Antibody Fv variants against a GntR-family regulatory protein from Streptosporangiales

The binder, an antibody Fv, covered two neighbouring patches on a GntR-family regulatory protein from Streptosporangiales. One was a largely nonpolar loop bearing an arginine, followed by a helix that presented an aspartate. The other was a pair of strands joined by a glutamine-glycine turn, with charged and hydrophobic side chains close together. All structures were computed, and every change in binding was judged from a model's rating of the predicted interface, with no laboratory measurement.

Target sequence: MAVTDAIDHDAPTPVYKQLAAILRRRIEAGDLVGRLPAEADLMEIYGLGRDSVRKGLTLLKEAGLIESVQGRGTFVVPPDQRPKGEPESSE

Starting Fv sequence: VH: QVQLVQSGAEVKKPGASVKVSCKASGYTFTSSSINWMRQAPGQGLEWMGWIQASDGDTTYADKFQGRVTFTLDTSISTAYMELSRLRSDDTAVYYCARATIGPGMTDDDQAIWGQGTLVTVSS VL: DVVMTQSPLSLPVTLGQPASISCRSSQSLVDMTGRNYLHWYLQKPGQSPQLLIYLASNRLSGVPDRFSGSGSGTDFTLKISRVEAEDVGVYYCMQGVFIYITFGQGTKLEIK

In silico complex, binder last:
């Protein structure tokens, strides 16, 4: 099943959820590593209002996929530091 | 105007701990993060991690995980770095610095480092 | 981890002559919008490091225009068009594209 990298304003899924899904797929695929664009850049890239961008980023943060660092920006959490949906290495 | 002022030099024995303070002034302390670096004599800069001043969230470099702890006292705009189980190769100047550079940077965002704190670990 | 490799590690220069310092990273330092998160610092003798160049090519206010930064992706250069006595010190490149920060080894510039 193909997944688009574009927001569909005519779809029933809210655009902030679409944004979160797009970015999540890129993070999980390894296509997006390190630094995310600023909110203003994401607004321009995806044609979204600030509230929608913030809601989408909040979903990713709550999922443990990104982290905001004051004064530096927002970053993808390294794979080994993401929340468990997988077995933990124990000692 | 913007300043980070660190605590004075320390001499420690192997196995001890050291706690370095970094007092901020001239900006809203909780709007930024504090990075910690060190520099062994004659060596380069090494990043130890950061702490977010608003909520105390931390990231530690792998090398220091389990030995370093960053804390805050926001009432006095001060960050702390504690390094435990000291070894002789922990002898270094330790620096705090305000947040790293990003889009929308002002001249003050990453131009400000503390003066450094020499920690000497010797028998 | 990102490895930052500077060249040369020691750079003796005749006063008034140009200098060039290379920084190479093991991974791209470009974000989604095409910005290069590579920064240059100078640590003068006895001082804390000071930012010179941010985002590969932007001089910080107050830095003389004889300093310039260039490059993209994994290869970056700091140039000093005419070295002055106050330029002596150790130059570091630093990456900020990942949540972890990495410095190059440093390049010691000295007047010969």
């Amino acid at each position: 099943m193909a997944v688009t990298d574009a927001i569909d304003h005519d779809a029933p899924t809210p655009v902030y959820k679409q944004l979160a899904a797009i970015l999540r797929r890129r993070i999980e695929a390894g296509d997006l590593v390190g630094r995310l664009p600023a909110e203003a850049d994401l607004m321009e890239i995806y044609g979204l209002g600030r509230d929608s961008v913030r809601k989408g980023l909040t979903l990713l943060k709550e999922a443990g996929l990104i982290e905001s660092v004051q004064g530096r920006g927002t970053f993808v959490v390294p794979p080994d530091q993401r929340p468990k949906g997988e077995p933990e290495s124990s000692e | 105007q913007v300043q980070l002022v660190q605590s004075g030099a320390e001499v420690k024995k192997p196995g001890a701990s050291v706690k370095v303070s970094c007092k901020a002034s001239g900006y809203t302390f909780t709007s930024s993060s504090i990075n910690w670096m060190r520099q062994a004599p004659g060596q380069g800069l090494e990043w130890m991690g950061w702490i977010q001043a608003s909520d105390g969230d931390t990231t530690y470099a792998d090398k220091f995980q389990g030995r370093v702890t960053f804390t805050l006292d926001t009432s006095i705009s001060t960050a702390y770095m504690e390094l435990s189980r000291l070894r002789s190769d922990d002898t270094a100047v330790y620096y705090c610095a305000r947040a790293t550079i990003g889009p929308g940077m002002t001249d003050d965002d990453q131009a400000i480092w503390g003066q450094g704190t020499l920690v000497t670990v010797s028998s | 981890d990102v490895v930052m490799t500077q060249s040369p590690l020691s750079l003796p220069v005749t006063l008034g002559q140009p200098a060039s310092i290379s920084c190479r990273s093991s991974q791209s330092l470009v974000d989604m919008t095409g910005r290069n998160y590579l920064h240059w610092y100078l640590q003068k003798p006895g001082q804390s490091p000071q930012l010179l160049i941010y985002l590969a090519s932007n001089r910080l206010s107050g830095v003389p225009d004889r300093f310039s930064g260039s490059g993209s992706g994994t290869d970056f250069t700091l140039k000093i068009s005419r070295v002055e006595a106050e330029d002596v010190g150790v130059y570091y490149c630093m990456q900020g594209v990942f949540i972890y920060i990495t410095f190059g080894q440093g390049t010691k510039l000295e007047i010969k």

Residues were numbered sequentially along each chain, without an antibody numbering scheme. Each mutant was made from and compared with the reference, meaning the best design up to that point.

The first mutant combined light-chain Y37E and I99L. In the starting design, Tyr37 in CDR-L1 lay against target Arg35, while Ile99 in CDR-L3 contacted target Glu67, Val69 and Phe75 and hydrogen-bonded through its backbone to target Arg72. The mutant came out behind in the prediction and was set aside. It could not be placed reliably on the target, so its contacts were unknown. Loss of the aromatic ring beside target Arg35 was a plausible cause, but the two mutations were not separated.

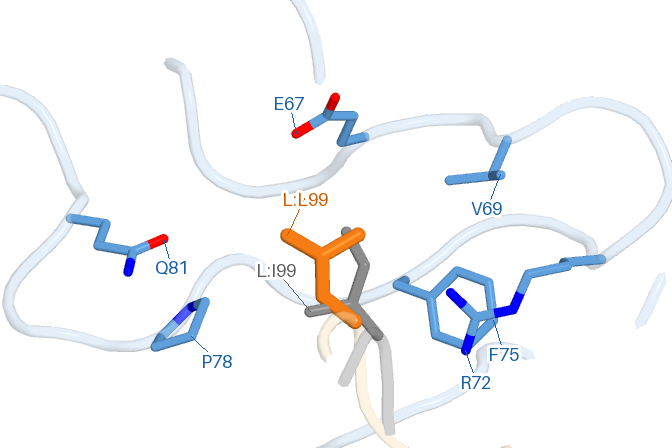
Light-chain I99L, with the old side chain in gray, the new one in orange, and target Glu67, Val69, Arg72, Phe75, Pro78 and Gln81 in blue. Throughout, dashed lines are the polar contacts of just the one model drawn; the text counts only contacts that most of the models share.

Light-chain F98T replaced a CDR-L3 phenylalanine whose ring rested on target Val33 and Gly34 and whose backbone bonded to target Arg72. The prediction put this mutant far behind the reference, and no dependable binding arrangement emerged. Glycine leaves the backbone open to a flat ring, and a short, branched threonine probably could not cover that surface.

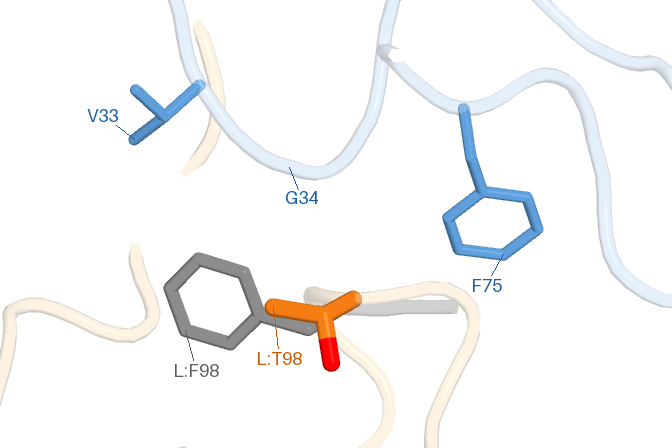
Light-chain F98T beside target Val33, Gly34 and Phe75.

Light-chain F98G removed the same side chain from target Val33 and Gly34 altogether. This mutant also came out far behind, and its position on the target was uncertain. Glycine may have loosened CDR-L3, but the missing ring was the simpler explanation for both results.

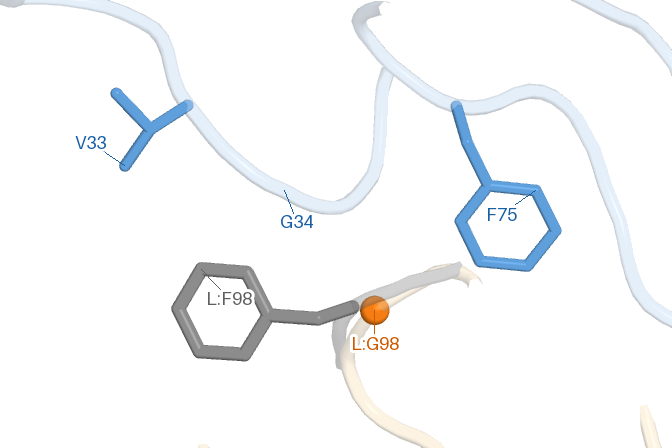
Light-chain F98G beside target Val33, Gly34 and Phe75.

Light-chain V97F altered the adjacent residue, which formed a backbone-to-backbone hydrogen bond with target Arg35. The mutant came out ahead in the prediction and became the reference. Phe97 kept that bond and also lay across target Val33, Gly34 and Arg35. The gain probably came from burying more of the loop at a position already held in place by its backbone.

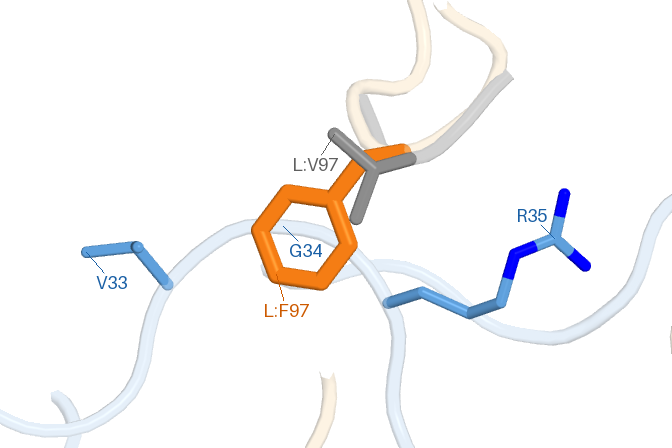
Light-chain V97F with target Val33, Gly34 and Arg35.

Heavy-chain A99L enlarged a CDR-H3 alanine that sat against target Arg72. The result was about level with the reference, which was retained. Leu99 only grazed target Gly71 and Arg72. Nearby, heavy-chain Ile101 gained a backbone hydrogen bond to target Gly71 and heavy-chain Pro103 met target Ala38, while light-chain Tyr100 lost a hydrogen bond to target Gln81. These changes may have offset one another.

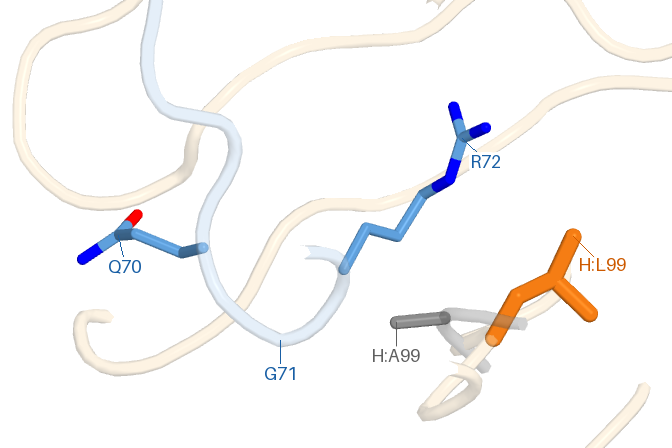
Heavy-chain A99L near target Gln70, Gly71 and Arg72.

Light-chain Y37L exchanged the tyrosine lying against target Arg35 for an aliphatic residue. It fell far behind in the prediction and gave no trustworthy model of the complex. Hydrophobicity alone therefore seemed insufficient here. An aromatic face can interact favorably with the flat, positively charged end of an arginine, and neither leucine nor the earlier glutamate offered one.

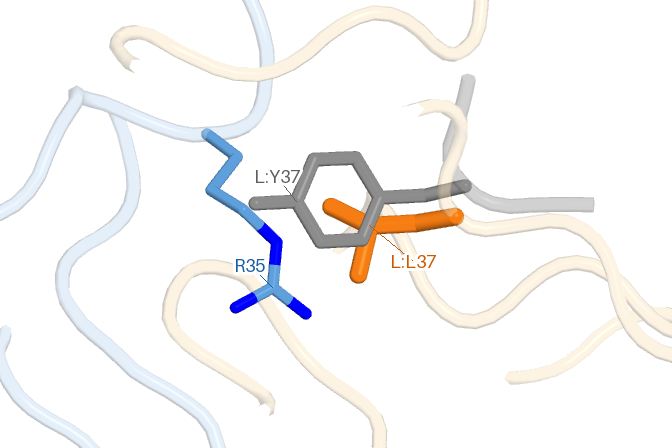
Light-chain Y37L, laid onto the reference pose, with target Arg35.

Heavy-chain W50F was paired with light-chain F97Y. Trp50 in CDR-H2 touched target Val69, and Phe97 covered target Val33 through Arg35. The pair came out neither ahead nor behind and was not carried forward. Phe50 still reached target Val69, while Tyr97 kept the loop contacts and added a hydrogen bond to the backbone of target Val33. Heavy-chain Ser54 also gained a backbone bond to target Gln70. The added bonds brought no net benefit, perhaps because they merely replaced bonds to water.

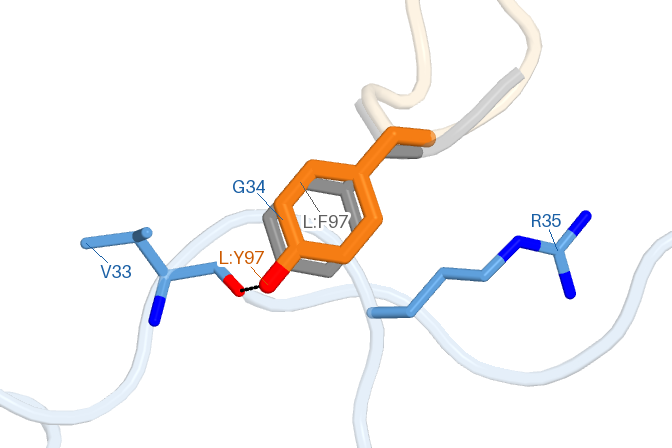
Light-chain F97Y with target Val33, Gly34 and Arg35.

The next mutant carried heavy-chain D57R and light-chain I99A. Asp57 in CDR-H2 sat close to the like charge of target Glu67, and Ile99 contacted target Glu67, Val69, Phe75 and Pro78. The prediction placed the mutant ahead, and both mutations entered the reference. Arg57 formed a salt bridge with target Glu67 and a hydrogen bond to the backbone of target Ser68. Ala99 still touched target Phe75 and kept the backbone bond to target Arg72. Hydrogen bonds from heavy-chain Gln52 to target Ser68 and from light-chain Tyr100 to target Gln81 were lost. Turning repulsion into attraction was a likely benefit, although neither mutation was tested alone.

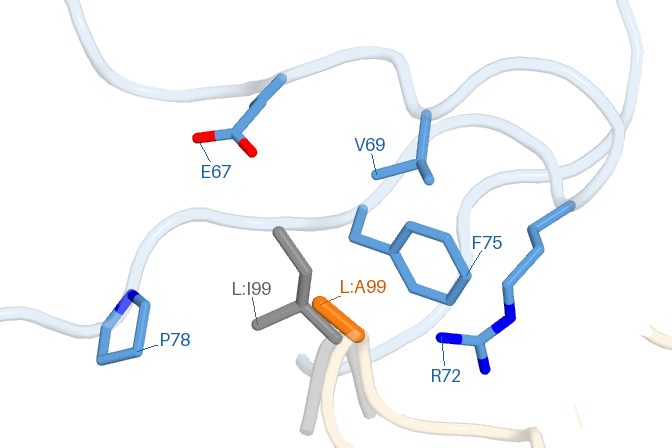
Light-chain I99A among target Glu67, Val69, Arg72, Phe75 and Pro78.

Heavy-chain S32L was combined with light-chain A99W. Ser32 in CDR-H1 lay at the fringe of target Gln70 and Gly71, and Ala99 contacted target Arg72 and Phe75. This mutant came out behind. Leu32 remained peripheral, whereas Trp99 kept the backbone bond and spread over target Glu67, Phe75, Pro78 and Gln81. Heavy-chain Arg57 lost its bond to target Ser68. The bulky indole may have disturbed the arrangement around target Glu67, though a cost from the leucine could not be excluded.

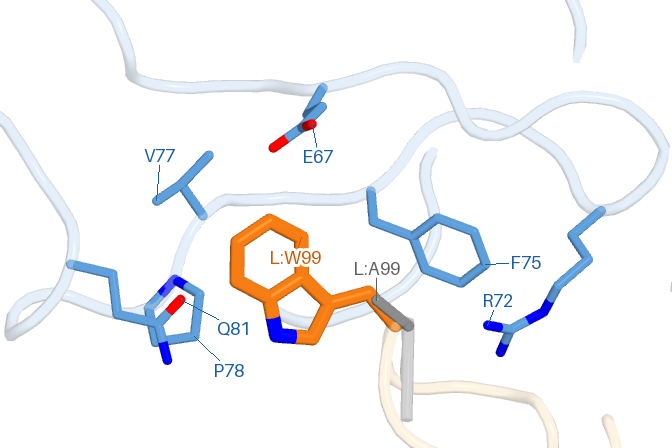
Light-chain A99W among target Glu67, Arg72, Phe75, Val77, Pro78 and Gln81.

Heavy-chain T30Q and light-chain F98S were made together. Thr30 bonded through its backbone to target Gln70, and Phe98 covered target Val33 and Gly34. In the prediction, the pair trailed far behind the reference. Gln30 only brushed target Gln70, and Ser98 kept its backbone bond to target Arg72 but no longer covered the loop. Light-chain Phe97 also lost its bond to target Arg35, and light-chain Thr33 its contact with target Pro37. This suggested that the Phe98 ring steadied neighbouring contacts, although T30Q may have contributed.

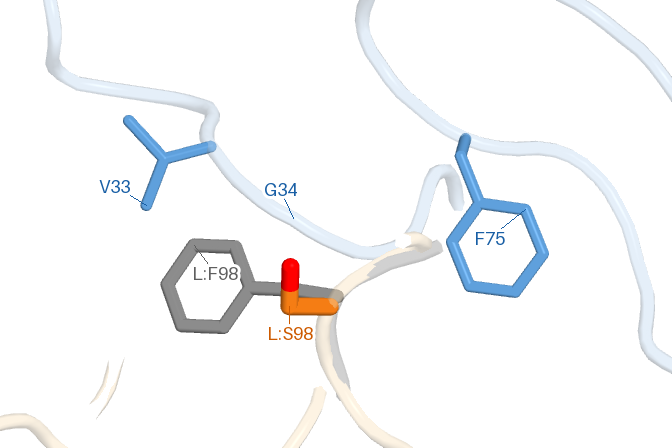
Light-chain F98S beside target Val33, Gly34 and Phe75.

Heavy-chain N35A shortened a CDR-H1 residue that had only marginal contact with target Arg72. The mutant came out far behind. The Fv shifted on the target, bringing Ala35 against target Met1. The salt bridge from heavy-chain Arg57 to target Glu67 disappeared, as did the bond from heavy-chain Gln52 to target Gln70 and the contact of light-chain Thr33 with target Pro37. The asparagine's own contact did not explain so large an effect, and it may instead have supported the surrounding binding loops.

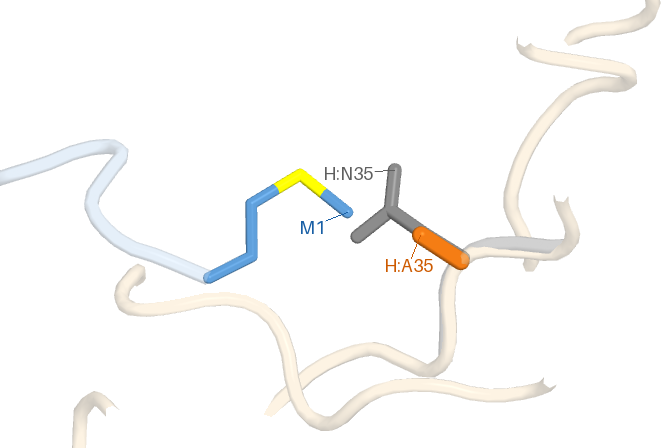
Heavy-chain N35A with target Met1, the reference binder laid onto the mutant's pose.

Heavy-chain W50F was then paired with light-chain F98L, changing the ring on target Val69 and the ring on target Val33 and Gly34, respectively. The prediction left this mutant far behind, without a reliable placement. Because W50F had been tolerated in another pairing, F98L was the likelier cause, consistent with a need for an aromatic side chain at that position.

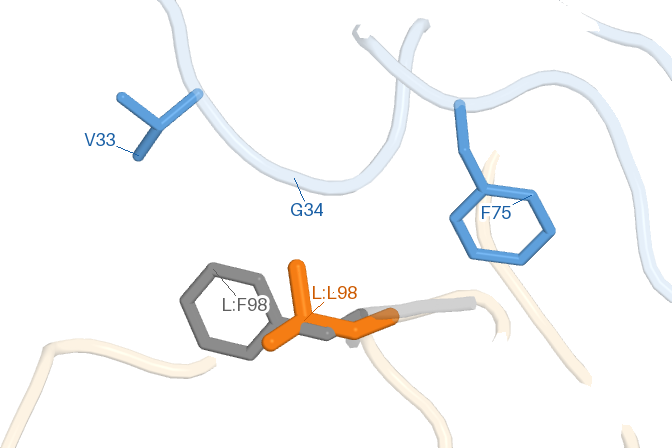
Light-chain F98L, laid onto the reference pose, with target Val33, Gly34 and Phe75.

Another mutant joined heavy-chain A99L with light-chain Y37W. In the reference, heavy-chain Ala99 now rested on target Gly71, and Tyr37 lay against target Arg35. This combination came out ahead in the prediction and became the reference. Leu99 made only glancing contact with target Gly71 and Arg72, while Trp37 took the tyrosine's place against target Arg35. A broader aromatic face may have suited the arginine better. A99L alone had made little difference, but on an earlier reference, so a joint effect remained possible.

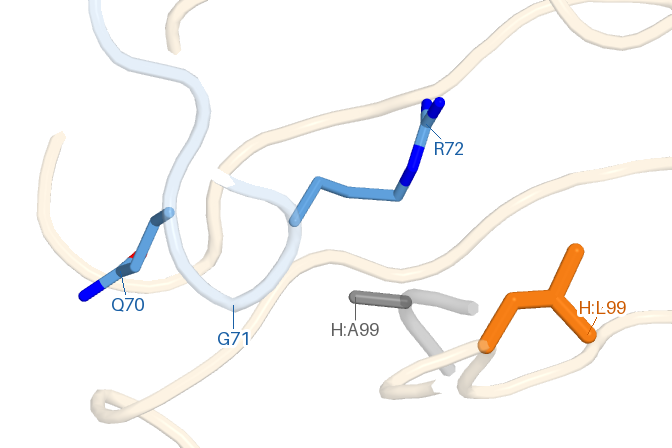
Heavy-chain A99L near target Gln70, Gly71 and Arg72.

Heavy-chain S31E and R57Q followed. Ser31 skirted target Gln70 and Gly71, and Arg57 engaged target Glu67 and the backbone of target Ser68. The mutant landed far behind in the prediction. Glu31 stayed at the margin, and Gln57 made neither the salt bridge nor the hydrogen bond, scarcely reaching target Glu67. Loss of the charge pair was the most direct explanation, though the added negative charge of Glu31 may also have mattered.

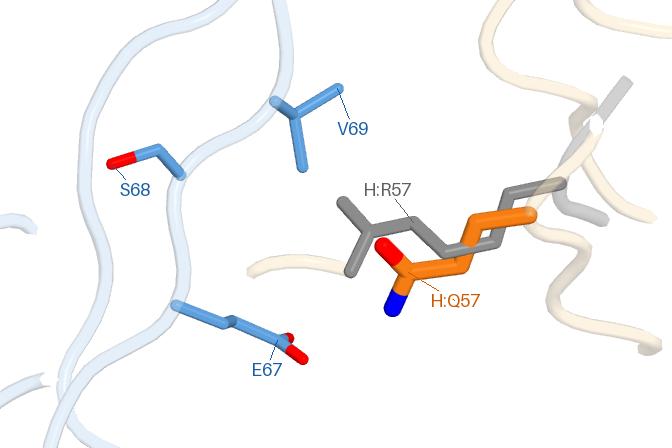
Heavy-chain R57Q with target Glu67, Ser68 and Val69.

Light-chain R35M and Y100L were introduced together. Light-chain Arg35 formed a salt bridge with Asp41 in the target helix, and Tyr100 lightly touched target Arg72. The pair came out behind the reference. Neither new residue held a consistent contact with the target, and heavy-chain Arg57 also lost its salt bridge to target Glu67. The loss of charge pairing on both patches probably lowered the predicted binding, but each mutation's share was unresolved.

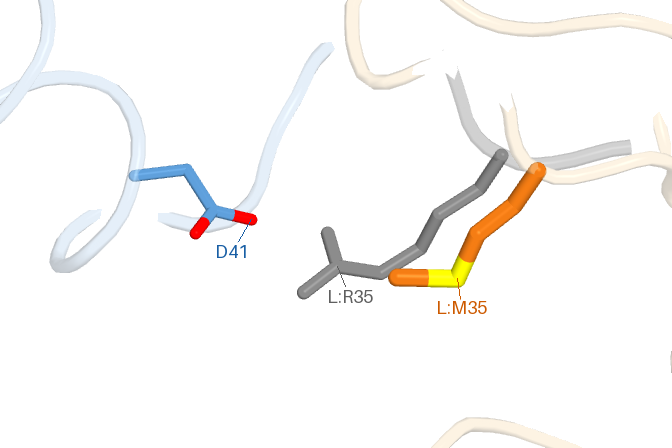
Light-chain R35M with target Asp41.

Light-chain D31W and M32Y placed aromatic residues side by side in CDR-L1. Light-chain Asp31 had slight contact with target Arg35, and Met32 nestled among target Leu32, Pro37 and Tyr46. The prediction ranked this mutant far behind and gave no settled arrangement from which to read contacts. The rigid rings may have been too bulky for a site that accommodated a flexible methionine.

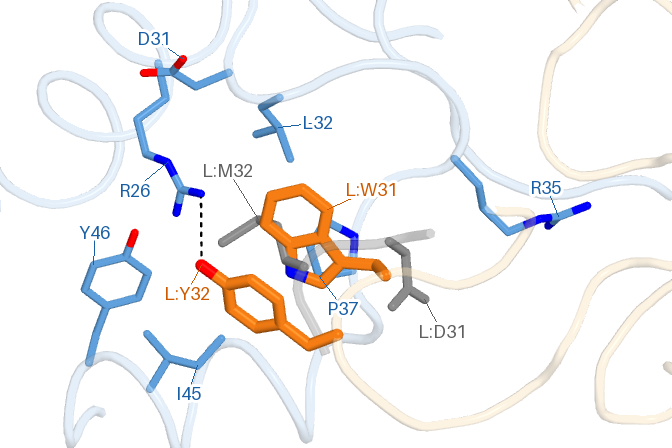
Light-chain D31W and M32Y with target Arg26, Asp31, Leu32, Arg35, Pro37, Ile45 and Tyr46.

Heavy-chain S32T added a methyl group to a serine at the edge of target Gln70. It came out about even with the reference and was not adopted. Thr32 touched target Gln70 just as lightly, suggesting that the methyl group found little to bury.

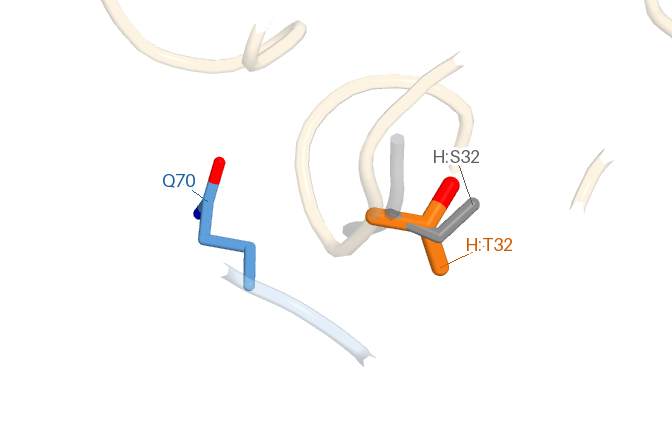
Heavy-chain S32T near target Gln70.

The best design of the series carried heavy-chain D57R and A99L with light-chain Y37W, V97F and I99A. It came out far ahead of the starting design in the prediction, and its interface was modelled with confidence.

Final Fv sequence: VH: QVQLVQSGAEVKKPGASVKVSCKASGYTFTSSSINWMRQAPGQGLEWMGWIQASDGRTTYADKFQGRVTFTLDTSISTAYMELSRLRSDDTAVYYCARLTIGPGMTDDDQAIWGQGTLVTVSS VL: DVVMTQSPLSLPVTLGQPASISCRSSQSLVDMTGRNWLHWYLQKPGQSPQLLIYLASNRLSGVPDRFSGSGSGTDFTLKISRVEAEDVGVYYCMQGFFAYITFGQGTKLEIK

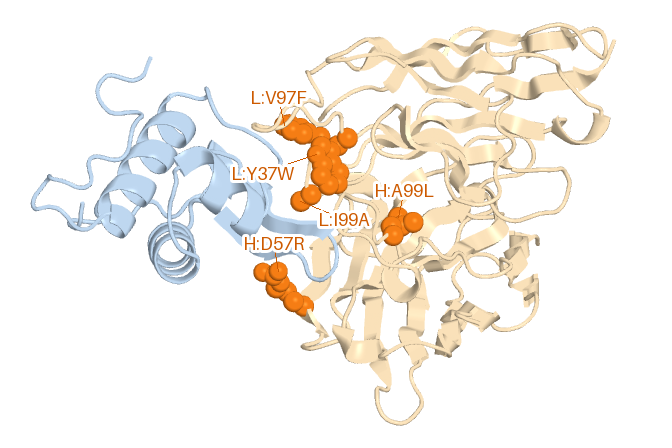
The whole final complex, with the target in pale blue, the binder in pale orange and the side chains that differ from the start as orange spheres.

Overall, the predictions favored aromatic side chains over the target loop from Val33 to Arg35: phenylalanine at light-chain position 98, phenylalanine or tyrosine at 97, and tyrosine or, probably better, tryptophan at 37. They also favored positive charges opposite the acidic residues, with heavy-chain Arg57 facing target Glu67 and light-chain Arg35 facing target Asp41, although that evidence came from paired mutations. Around these positions, light-chain Met32 fitted the nonpolar patch at target Pro37, the CDR-L3 backbone bonded to target Arg35 and Arg72, and polar heavy-chain residues held target Gln70. Alanine sufficed at light-chain position 99, and heavy-chain Asn35 was worth keeping despite its slight contact. The predictions argued against non-aromatic residues at light-chain positions 37 and 98, against removing either salt bridge and, less certainly, against large rings at light-chain positions 31, 32 and 99.